Designing a nanobody against a bacterial OmpA family protein

The target is an OmpA family protein from bacteria, possibly a single domain of it. The site spans a set of strands and the helices beside them, and the binder is a 126-residue nanobody. All structures and binding outcomes here are computational predictions, and none has been measured.

Target sequence: MKKVNTSAKNIFFVTGSAKLQPKSFKALNEVAAILKEDANLKLDIEGHTDNTGTDKINVPLSQNRAKSVFDYLVNKGGIDAGRLSSEGYGSSKPVADNKTAKGRGLNRRVEMKLKYY

Starting nanobody: QVQLVESGGGSVQAGGSLRLSCAASGNTSSITTMGWFRQAPGKEREGVAALYRNPPFTYYADSVKGRFTVSLDNAKNTVYLQMNSLKPEDTALYYCAARVGGGIGFLLIPERYDYWGQGTQVTVSA

This is the structural model for those sequences.
Amino acid sequence: MKKVNTSAKNIFFVTGSAKLQPKSFKALNEVAAILKEDANLKLDIEGHTDNTGTDKINVPLSQNRAKSVFDYLVNKGGIDAGRLSSEGYGSSKPVADNKTAKGRGLNRRVEMKLKYY
Amino acid sequence: QVQLVESGGGSVQAGGSLRLSCAASGNTSSITTMGWFRQAPGKEREGVAALYRNPPFTYYADSVKGRFTVSLDNAKNTVYLQMNSLKPEDTALYYCAARVGGGIGFLLIPERYDYWGQGTQVTVSA
Repeated sequence: MKKVNTSAKNIFFVTGSAKLQPKSFKALNEVAAILKEDANLKLDIEGHTDNTGTDKINVPLSQNRAKSVFDYLVNKGGIDAGRLSSEGYGSSKPVADNKTAKGRGLNRRVEMKLKYY
Repeated sequence: QVQLVESGGGSVQAGGSLRLSCAASGNTSSITTMGWFRQAPGKEREGVAALYRNPPFTYYADSVKGRFTVSLDNAKNTVYLQMNSLKPEDTALYYCAARVGGGIGFLLIPERYDYWGQGTQVTVSA
């Protein structure tokens, strides 16, 4: 089956924190619904930061953000933990220009990638 | 590099218990996940149980939930699999595996693991 990428542009955290803002829940509930509709799907959850701060801060922050999404999908979404993976990449995988405020905002994200295994 | 050595396999009657050990050596501080897998003759290798080290998180295949427990002794770099209420269908070669780096991967997917032990045989008679 074809991999399906789900952008998490509607996933928001409290600044400098791994705490999900409630406005994120609609998007997460939609991802959970997709996973429930097809039990063979698995999800890679990837945390990312912009380039402000150091890897010592950014890698743990991105890992904790990915973990918060993981925990939401398990505890609120009812998704079996064995179907989920969470990973933090810090600032190592930018998708936009870190020199602009808009680009940094786009880099501060969680990506959710649907896959069959 | 990481080396993994399993022990504790053997023969037991159905309903019995065994405890498997997997001693890790080498660059063990890099290990984030330890897993147990098994392969019966003519079948594909399947995940049994796994432990992500920090923060601790354990996960089990449905077929072993409530009967098997995975645990870790950090001081000895040794992961254990306590197997209770054993059934003939638990008969298999049991492998220990380790994943280096990363977060919580897909815990029972063998392709997510970097290092493997040689296996220890478990045989459960009716």

Numbering runs sequentially along each chain and follows no antibody scheme. At the start, the binder's CDR3 lies along the strands, with Phe106 against a patch around target Leu43 and Leu84, Ile104 against target Lys67 and Phe70, and Arg99 paired with target Glu87. In CDR2, Phe57 and Tyr59 sit around target Ala81. Each design is built on the best so far, the parent, and all changes are in the binder.

1. For Ile104 to Arg with Phe106 to Tyr, the prediction is greatly impaired binding. In the parent, both CDR3 side chains lie against the target, and the backbone of Ile104 hydrogen-bonds to target Ser85 and Ser86. The changes make both positions more polar, but the variant has no reliable pose to show what either does. The starting design remains the parent.

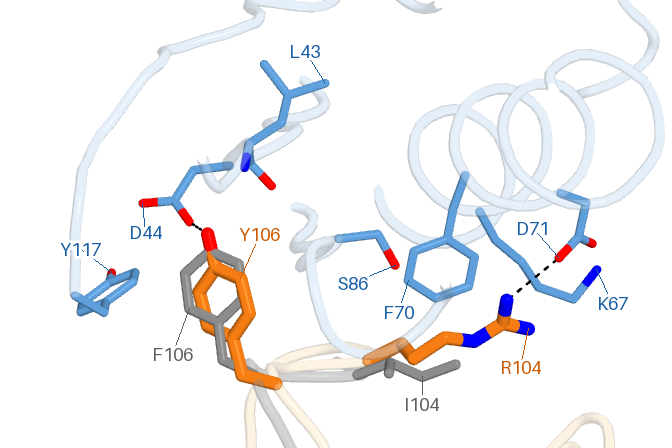
Phe106 to Tyr and Ile104 to Arg, with old side chains in gray, new ones in orange, and target residues including Asp44, Lys67 and Phe70 in blue. The close-ups each come from a single predicted structure, whose polar contacts are dashed; a bond that most other predictions lack is treated as absent in the text.

2. With Phe57 to Leu and Glu111 to Lys, predicted affinity falls sharply. Phe57 rests on target Phe70 and Ala81, while Glu111 in CDR3 has no stable partner. The design gives up a ring and reverses a charge, but it cannot be placed with confidence, so the cause is unclear. Neither change is kept.

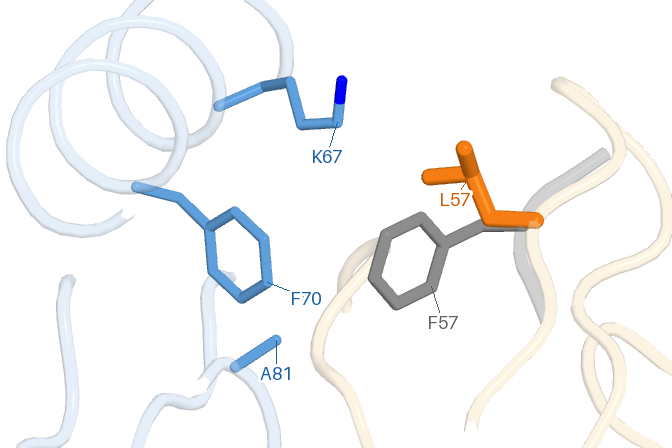
Phe57 to Leu, laid onto the parent's pose, beside target Lys67, Phe70 and Ala81.

3. Modelled binding by the variant with Gly102 to Ala and Ile104 to Arg trails the parent's by a wide margin. Gly102 in CDR3 only grazes target Glu87. Alanine allows a loop less freedom, and arginine adds charge near target Lys67, but with no dependable complex we cannot tell whether either matters. The parent stands.

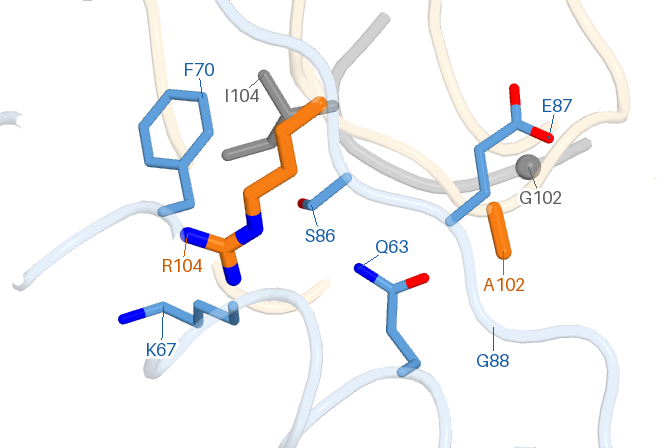
Ile104 to Arg and Gly102 to Ala near target Gln63, Lys67, Phe70 and Glu87.

4. Introducing Thr33 to Gln and Phe106 to Tyr raises predicted affinity. Tyr106 keeps most of the ring's packing and adds hydrogen bonds to the backbone of target Leu43 and Asp44 and to the Asp44 side chain. A ring with a hydroxyl plausibly suits this partly polar patch. Position 33 in CDR1 makes no lasting contact before or after, though an indirect contribution is possible. Both changes carry forward.

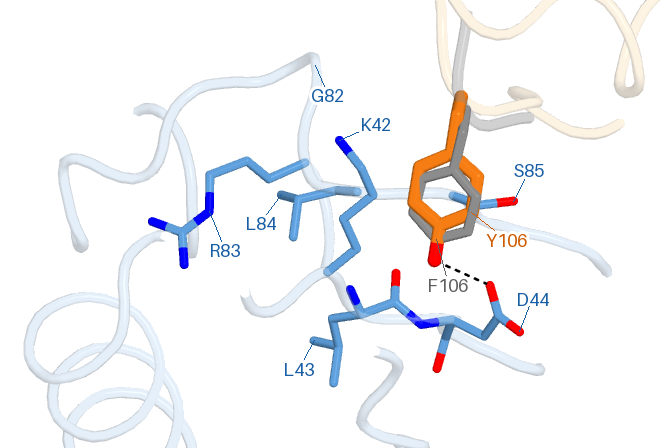
Phe106 to Tyr among target Lys42, Leu43, Asp44 and Leu84.

5. For Ile104 to Arg with Glu111 to Lys, the model gives improved binding. Arg104 preserves the packing on target Lys67 and Phe70 and the backbone hydrogen bonds, and adds a salt bridge to target Asp71, which may offset the like charge of Lys67. Lys111 brushes target Tyr117. In CDR2, Tyr52 now meets target Phe70, and Tyr59 leaves target Ala81. This becomes the parent. The same Arg104 and Tyr106 pair fared badly in design 1, so its value seems to depend on Gln33, Lys111 or both, in a way the contacts do not explain.

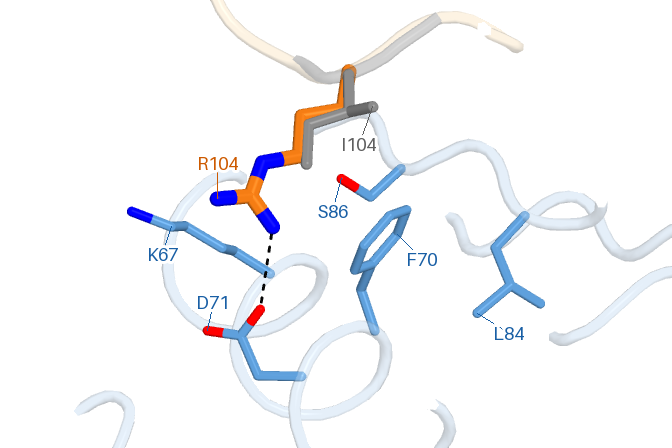
Ile104 to Arg beside target Lys67, Phe70 and Asp71.

6. With Tyr52 to Leu, Tyr59 to Leu and Tyr106 to Ile, computed affinity drops steeply. In the parent, Tyr52 touches target Phe70, Tyr59 hydrogen-bonds to target Asp80, and Tyr106 to target Leu43 and Asp44. Aliphatic side chains offer neither rings nor hydroxyls, which may be why no convincing pose emerges. The changes are discarded.

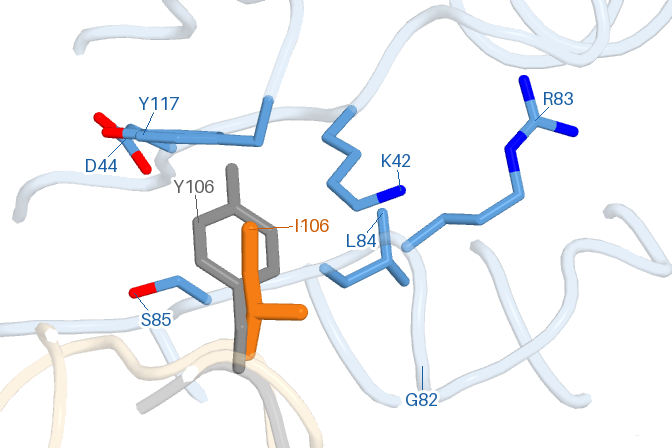
Tyr106 to Ile, laid onto the parent's pose, among target Lys42, Asp44, Leu84 and Tyr117.

7. Predicted binding with Arg99 to Tyr, Arg104 to Leu and Tyr106 to Phe falls far short of the parent's. These changes remove the groups that form salt bridges to target Glu87 and Asp71 and hydrogen bonds around target Asp44. Losing so much polar pairing is a likely cause, although the variant's placement is uncertain. The parent is retained.

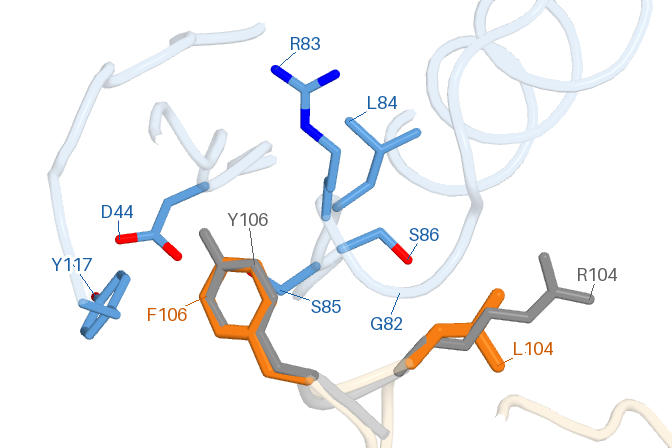
Tyr106 to Phe and Arg104 to Leu with target Asp44, Leu84, Ser85 and Ser86.

8. Introducing Tyr52 to Glu, Phe57 to Val and Tyr59 to Leu greatly lowers expected affinity. These CDR2 rings cover target Phe70 and the stretch from Asp80 to Gly82. Smaller side chains, one of them charged, would probably cover that surface poorly, but there is no trustworthy pose to confirm it. None is kept.

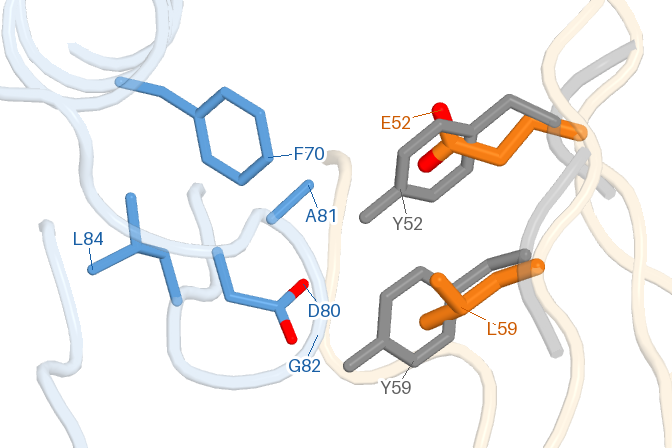
Tyr59 to Leu and Tyr52 to Glu near target Phe70, Asp80, Ala81 and Gly82.

9. For Thr28 to Val with Arg112 to His, the prediction is weaker binding. In this parent, Arg112 of CDR3 forms a salt bridge with target Asp44 and hydrogen-bonds to target Ser85 and Tyr117. The shorter histidine keeps only the Tyr117 bond. Hydrogen bonds from Tyr59 to target Asp80 and from the Arg104 backbone to target Ser85 also go, while the binder's Asn54 backbone gains one to target Lys67. Position 28 in CDR1 has no consistent contact either way. The parent stays.

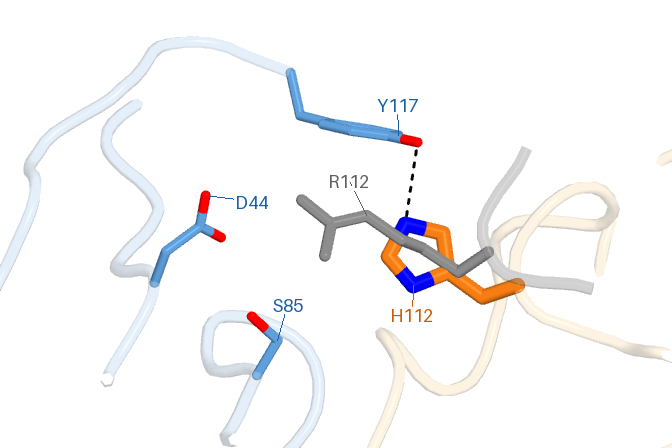
Arg112 to His beside target Asp44, Ser85 and Tyr117.

10. With Phe57 to Leu, Gly102 to Ala and Arg112 to His, predicted affinity increases. Leu57 still rests on target Ala81, and Ala102 just reaches target Gln63. His112 again holds only target Tyr117, and the same bonds disappear as in design 9, so the contacts do not account for the gain. Alanine might steady CDR3, or leucine might fit better, but neither is tested alone. All three enter the parent.

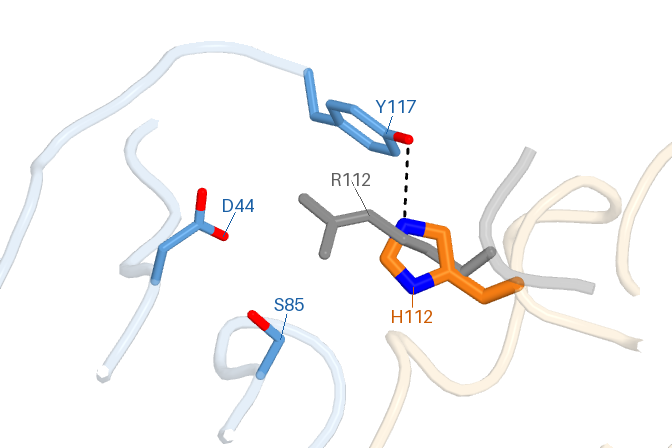
Arg112 to His with target Asp44, Ser85 and Tyr117 around it.

11. Modelled binding with Arg104 to Tyr and His112 to Arg lags far behind the parent's. Tyrosine cannot make the salt bridge to target Asp71. Arginine at 112, replacing a histidine bonded to target Tyr117, served in earlier parents, so suspicion falls more on position 104, though no pose is firm enough to check. Both changes are dropped.

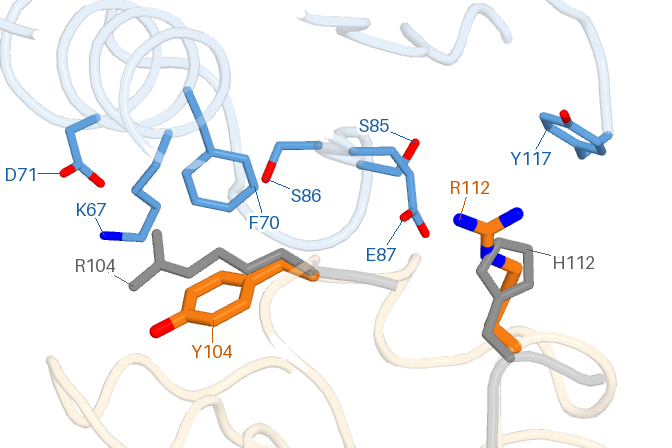
Arg104 to Tyr and His112 to Arg near target Lys67, Phe70, Asp71 and Tyr117.

12. Introducing Tyr59 to Trp and Arg99 to Lys sharply lowers computed affinity. Both changes look conservative, yet the variant finds no well-defined position. Tryptophan may be too bulky against target Asp80 and Gly82, and lysine may lack the reach or geometry that arginine brings to target Glu87. The parent is unchanged.

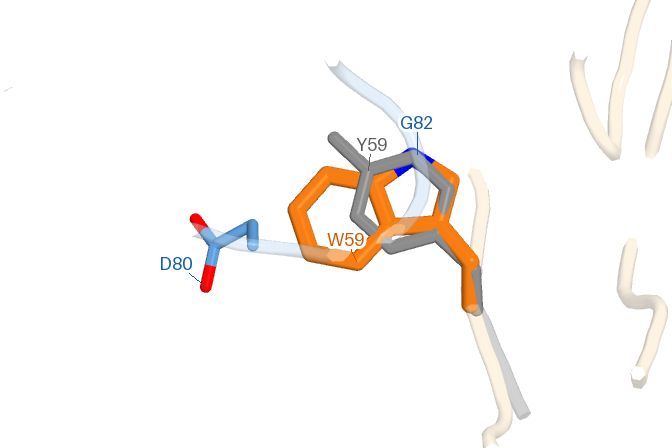
Tyr59 to Trp beside target Asp80 and Gly82.

13. For Ala102 to Gly with Arg104 to Ile, both returns to starting residues, the model gives much poorer binding. Ile104 retains the packing on target Lys67 and Phe70 and the backbone pairing with target Ser86, but the salt bridge to target Asp71 is gone. Position 102 stays marginal, and Tyr52 gains contact with target Ala81. The lost charge pair is the likeliest explanation, though a looser loop could contribute. Neither reversion is kept.

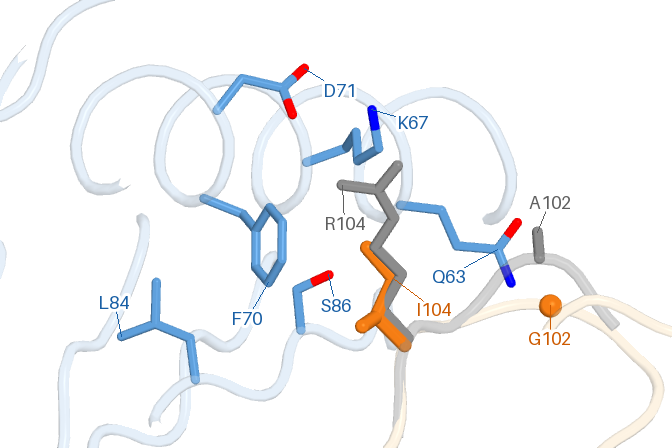
Arg104 to Ile and Ala102 to Gly near target Gln63, Lys67, Phe70 and Asp71.

14. With Tyr52 to Pro and Leu57 to Phe, expected affinity decreases greatly. Pro52 loses the contact with target Phe70, while Phe57 sits on target Ala81 as leucine did. In CDR3, Ile109 and Lys111 stop packing against target Tyr117, which suggests a wider shift. New contacts from Asn54, Tyr59 and Ala102 to target Lys67, Asp80 and Gln63, respectively, apparently do not compensate. The parent stands.

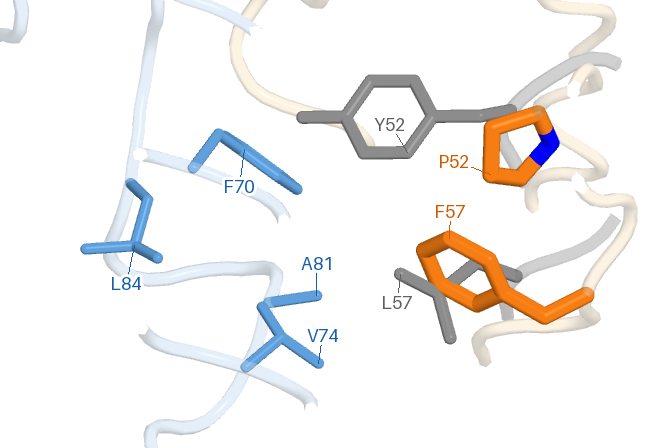
Leu57 to Phe and Tyr52 to Pro with target Phe70, Val74, Ala81 and Leu84.

15. Predicted binding with Arg104 to Tyr and Tyr106 to Phe is far below the parent's. Tyr104 keeps target Lys67 and Ser86 but loses Phe70 and Asp71. Phe106 fills its usual patch without the hydrogen bonds to target Leu43 and Asp44. Tyr52 gains a bond to the backbone of target Leu84, and Ala102 settles against target Gln63. Ring packing seems a poor substitute for the lost polar contacts, and the design is set aside.

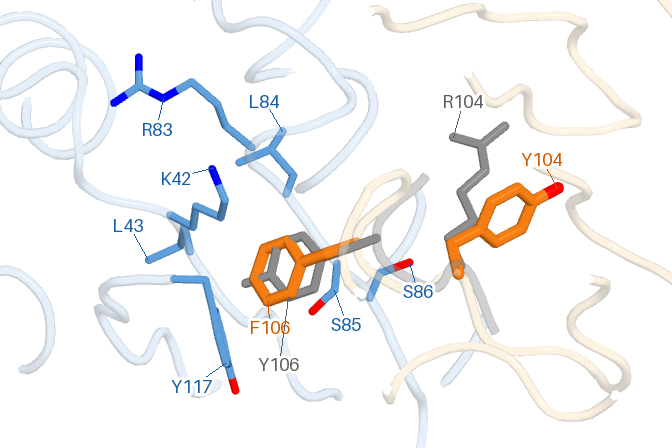
Tyr106 to Phe and Arg104 to Tyr among target Lys42, Leu43, Leu84 and Ser86.

16. Introducing Tyr59 to Asp and Tyr106 to Asn cuts modelled affinity severely. No reliable complex results, but aspartate would put a negative charge by target Asp80, and asparagine is probably too small to span the patch formed by target Lys42, Leu84 and Tyr117. Both tyrosines stay.

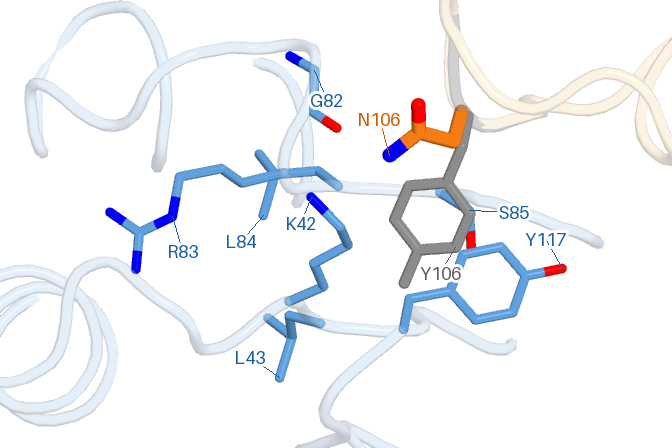
Tyr106 to Asn, laid onto the parent's pose, among target Lys42, Leu43, Leu84 and Tyr117.

17. For Tyr59 to Gln, Gly103 to Ser and Gly105 to Arg, the prediction is much weaker binding. The two CDR3 glycines skim the target strand from Leu84 to Glu87, where side chains might crowd the interface or reshape the loop. The ring against target Asp80 and Gly82 is also removed. With no clear pose these remain inferences, and the parent is kept.

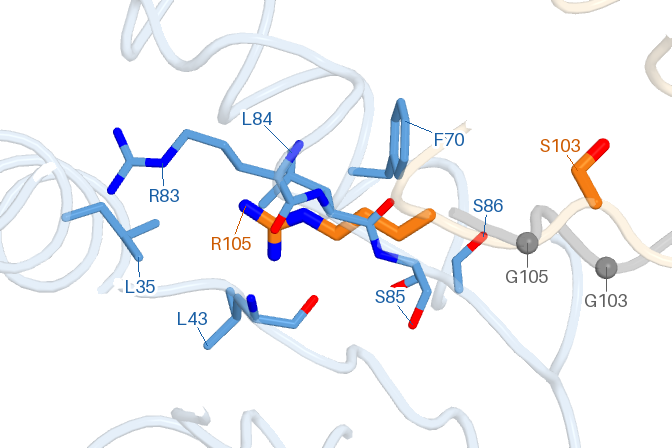
Gly103 to Ser and Gly105 to Arg, laid onto the parent's pose, near target Phe70, Leu84, Ser85 and Ser86.

18. With Asn54 to Ile and Tyr59 to Phe, computed affinity falls a long way. In the parent's CDR2, Asn54 scarcely reaches target Lys67, and Tyr59 lies on target Asp80 and Gly82 without a hydrogen bond. Both changes remove polar groups, but these contacts do not explain why the variant cannot be placed reliably. Neither carries forward.

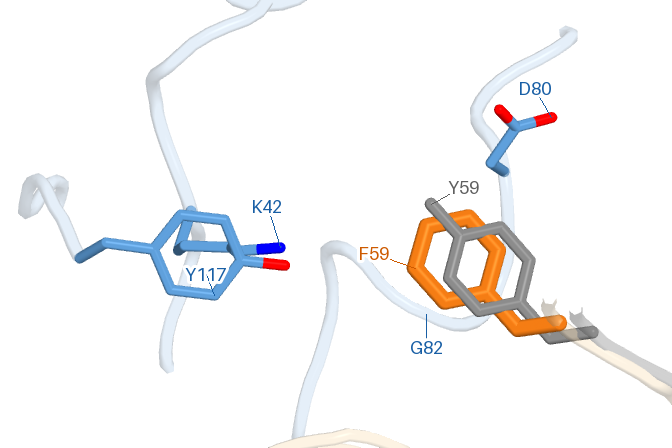
Tyr59 to Phe with target Lys42, Asp80, Gly82 and Tyr117.

The best overall is design 10, which is predicted to bind far better than the start, with moderate confidence in its interface. It carries Thr33 to Gln, Phe57 to Leu, Gly102 to Ala, Ile104 to Arg, Phe106 to Tyr, Glu111 to Lys and Arg112 to His.

Final sequence: QVQLVESGGGSVQAGGSLRLSCAASGNTSSITQMGWFRQAPGKEREGVAALYRNPPLTYYADSVKGRFTVSLDNAKNTVYLQMNSLKPEDTALYYCAARVGAGRGYLLIPKHYDYWGQGTQVTVSA

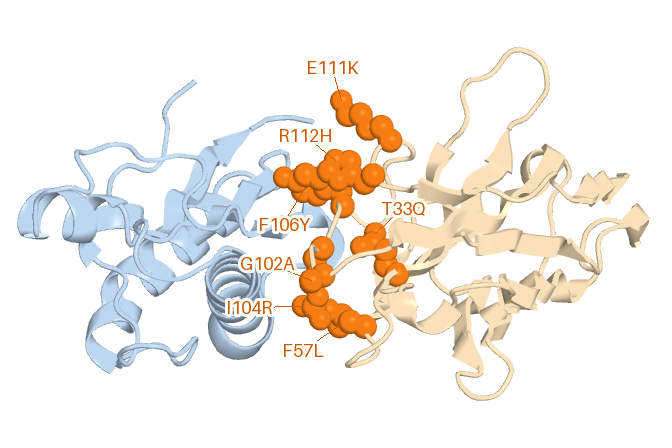
The whole final complex, with the target in pale blue, the binder in pale orange, and side chains that differ from the start as orange spheres.

The predictions favor a CDR3 that combines packing with polar pairing. At binder position 104 they favor arginine, which lies along target Lys67 and Phe70 and reaches Asp71 while its backbone pairs with target Ser86. At 106 they favor tyrosine, whose ring covers the strands and whose hydroxyl can bond to target Leu43 and Asp44. Around these, Arg99 pairs with target Glu87, and Ile109, Lys111 and His112 gather at target Tyr117. In CDR2, the favored arrangement puts Tyr52 on target Phe70, a hydrophobic residue at 57 on target Ala81, and Tyr59 over target Asp80 and Gly82.

Once this interface is in place, the predictions disfavor an uncharged residue at 104, replacing Arg99 or the tyrosines at 52, 59 and 106, and adding side chains at Gly103 and Gly105. Every change was made alongside others, and several appear in both better and worse designs, so these preferences are best taken as a set that works together in the model.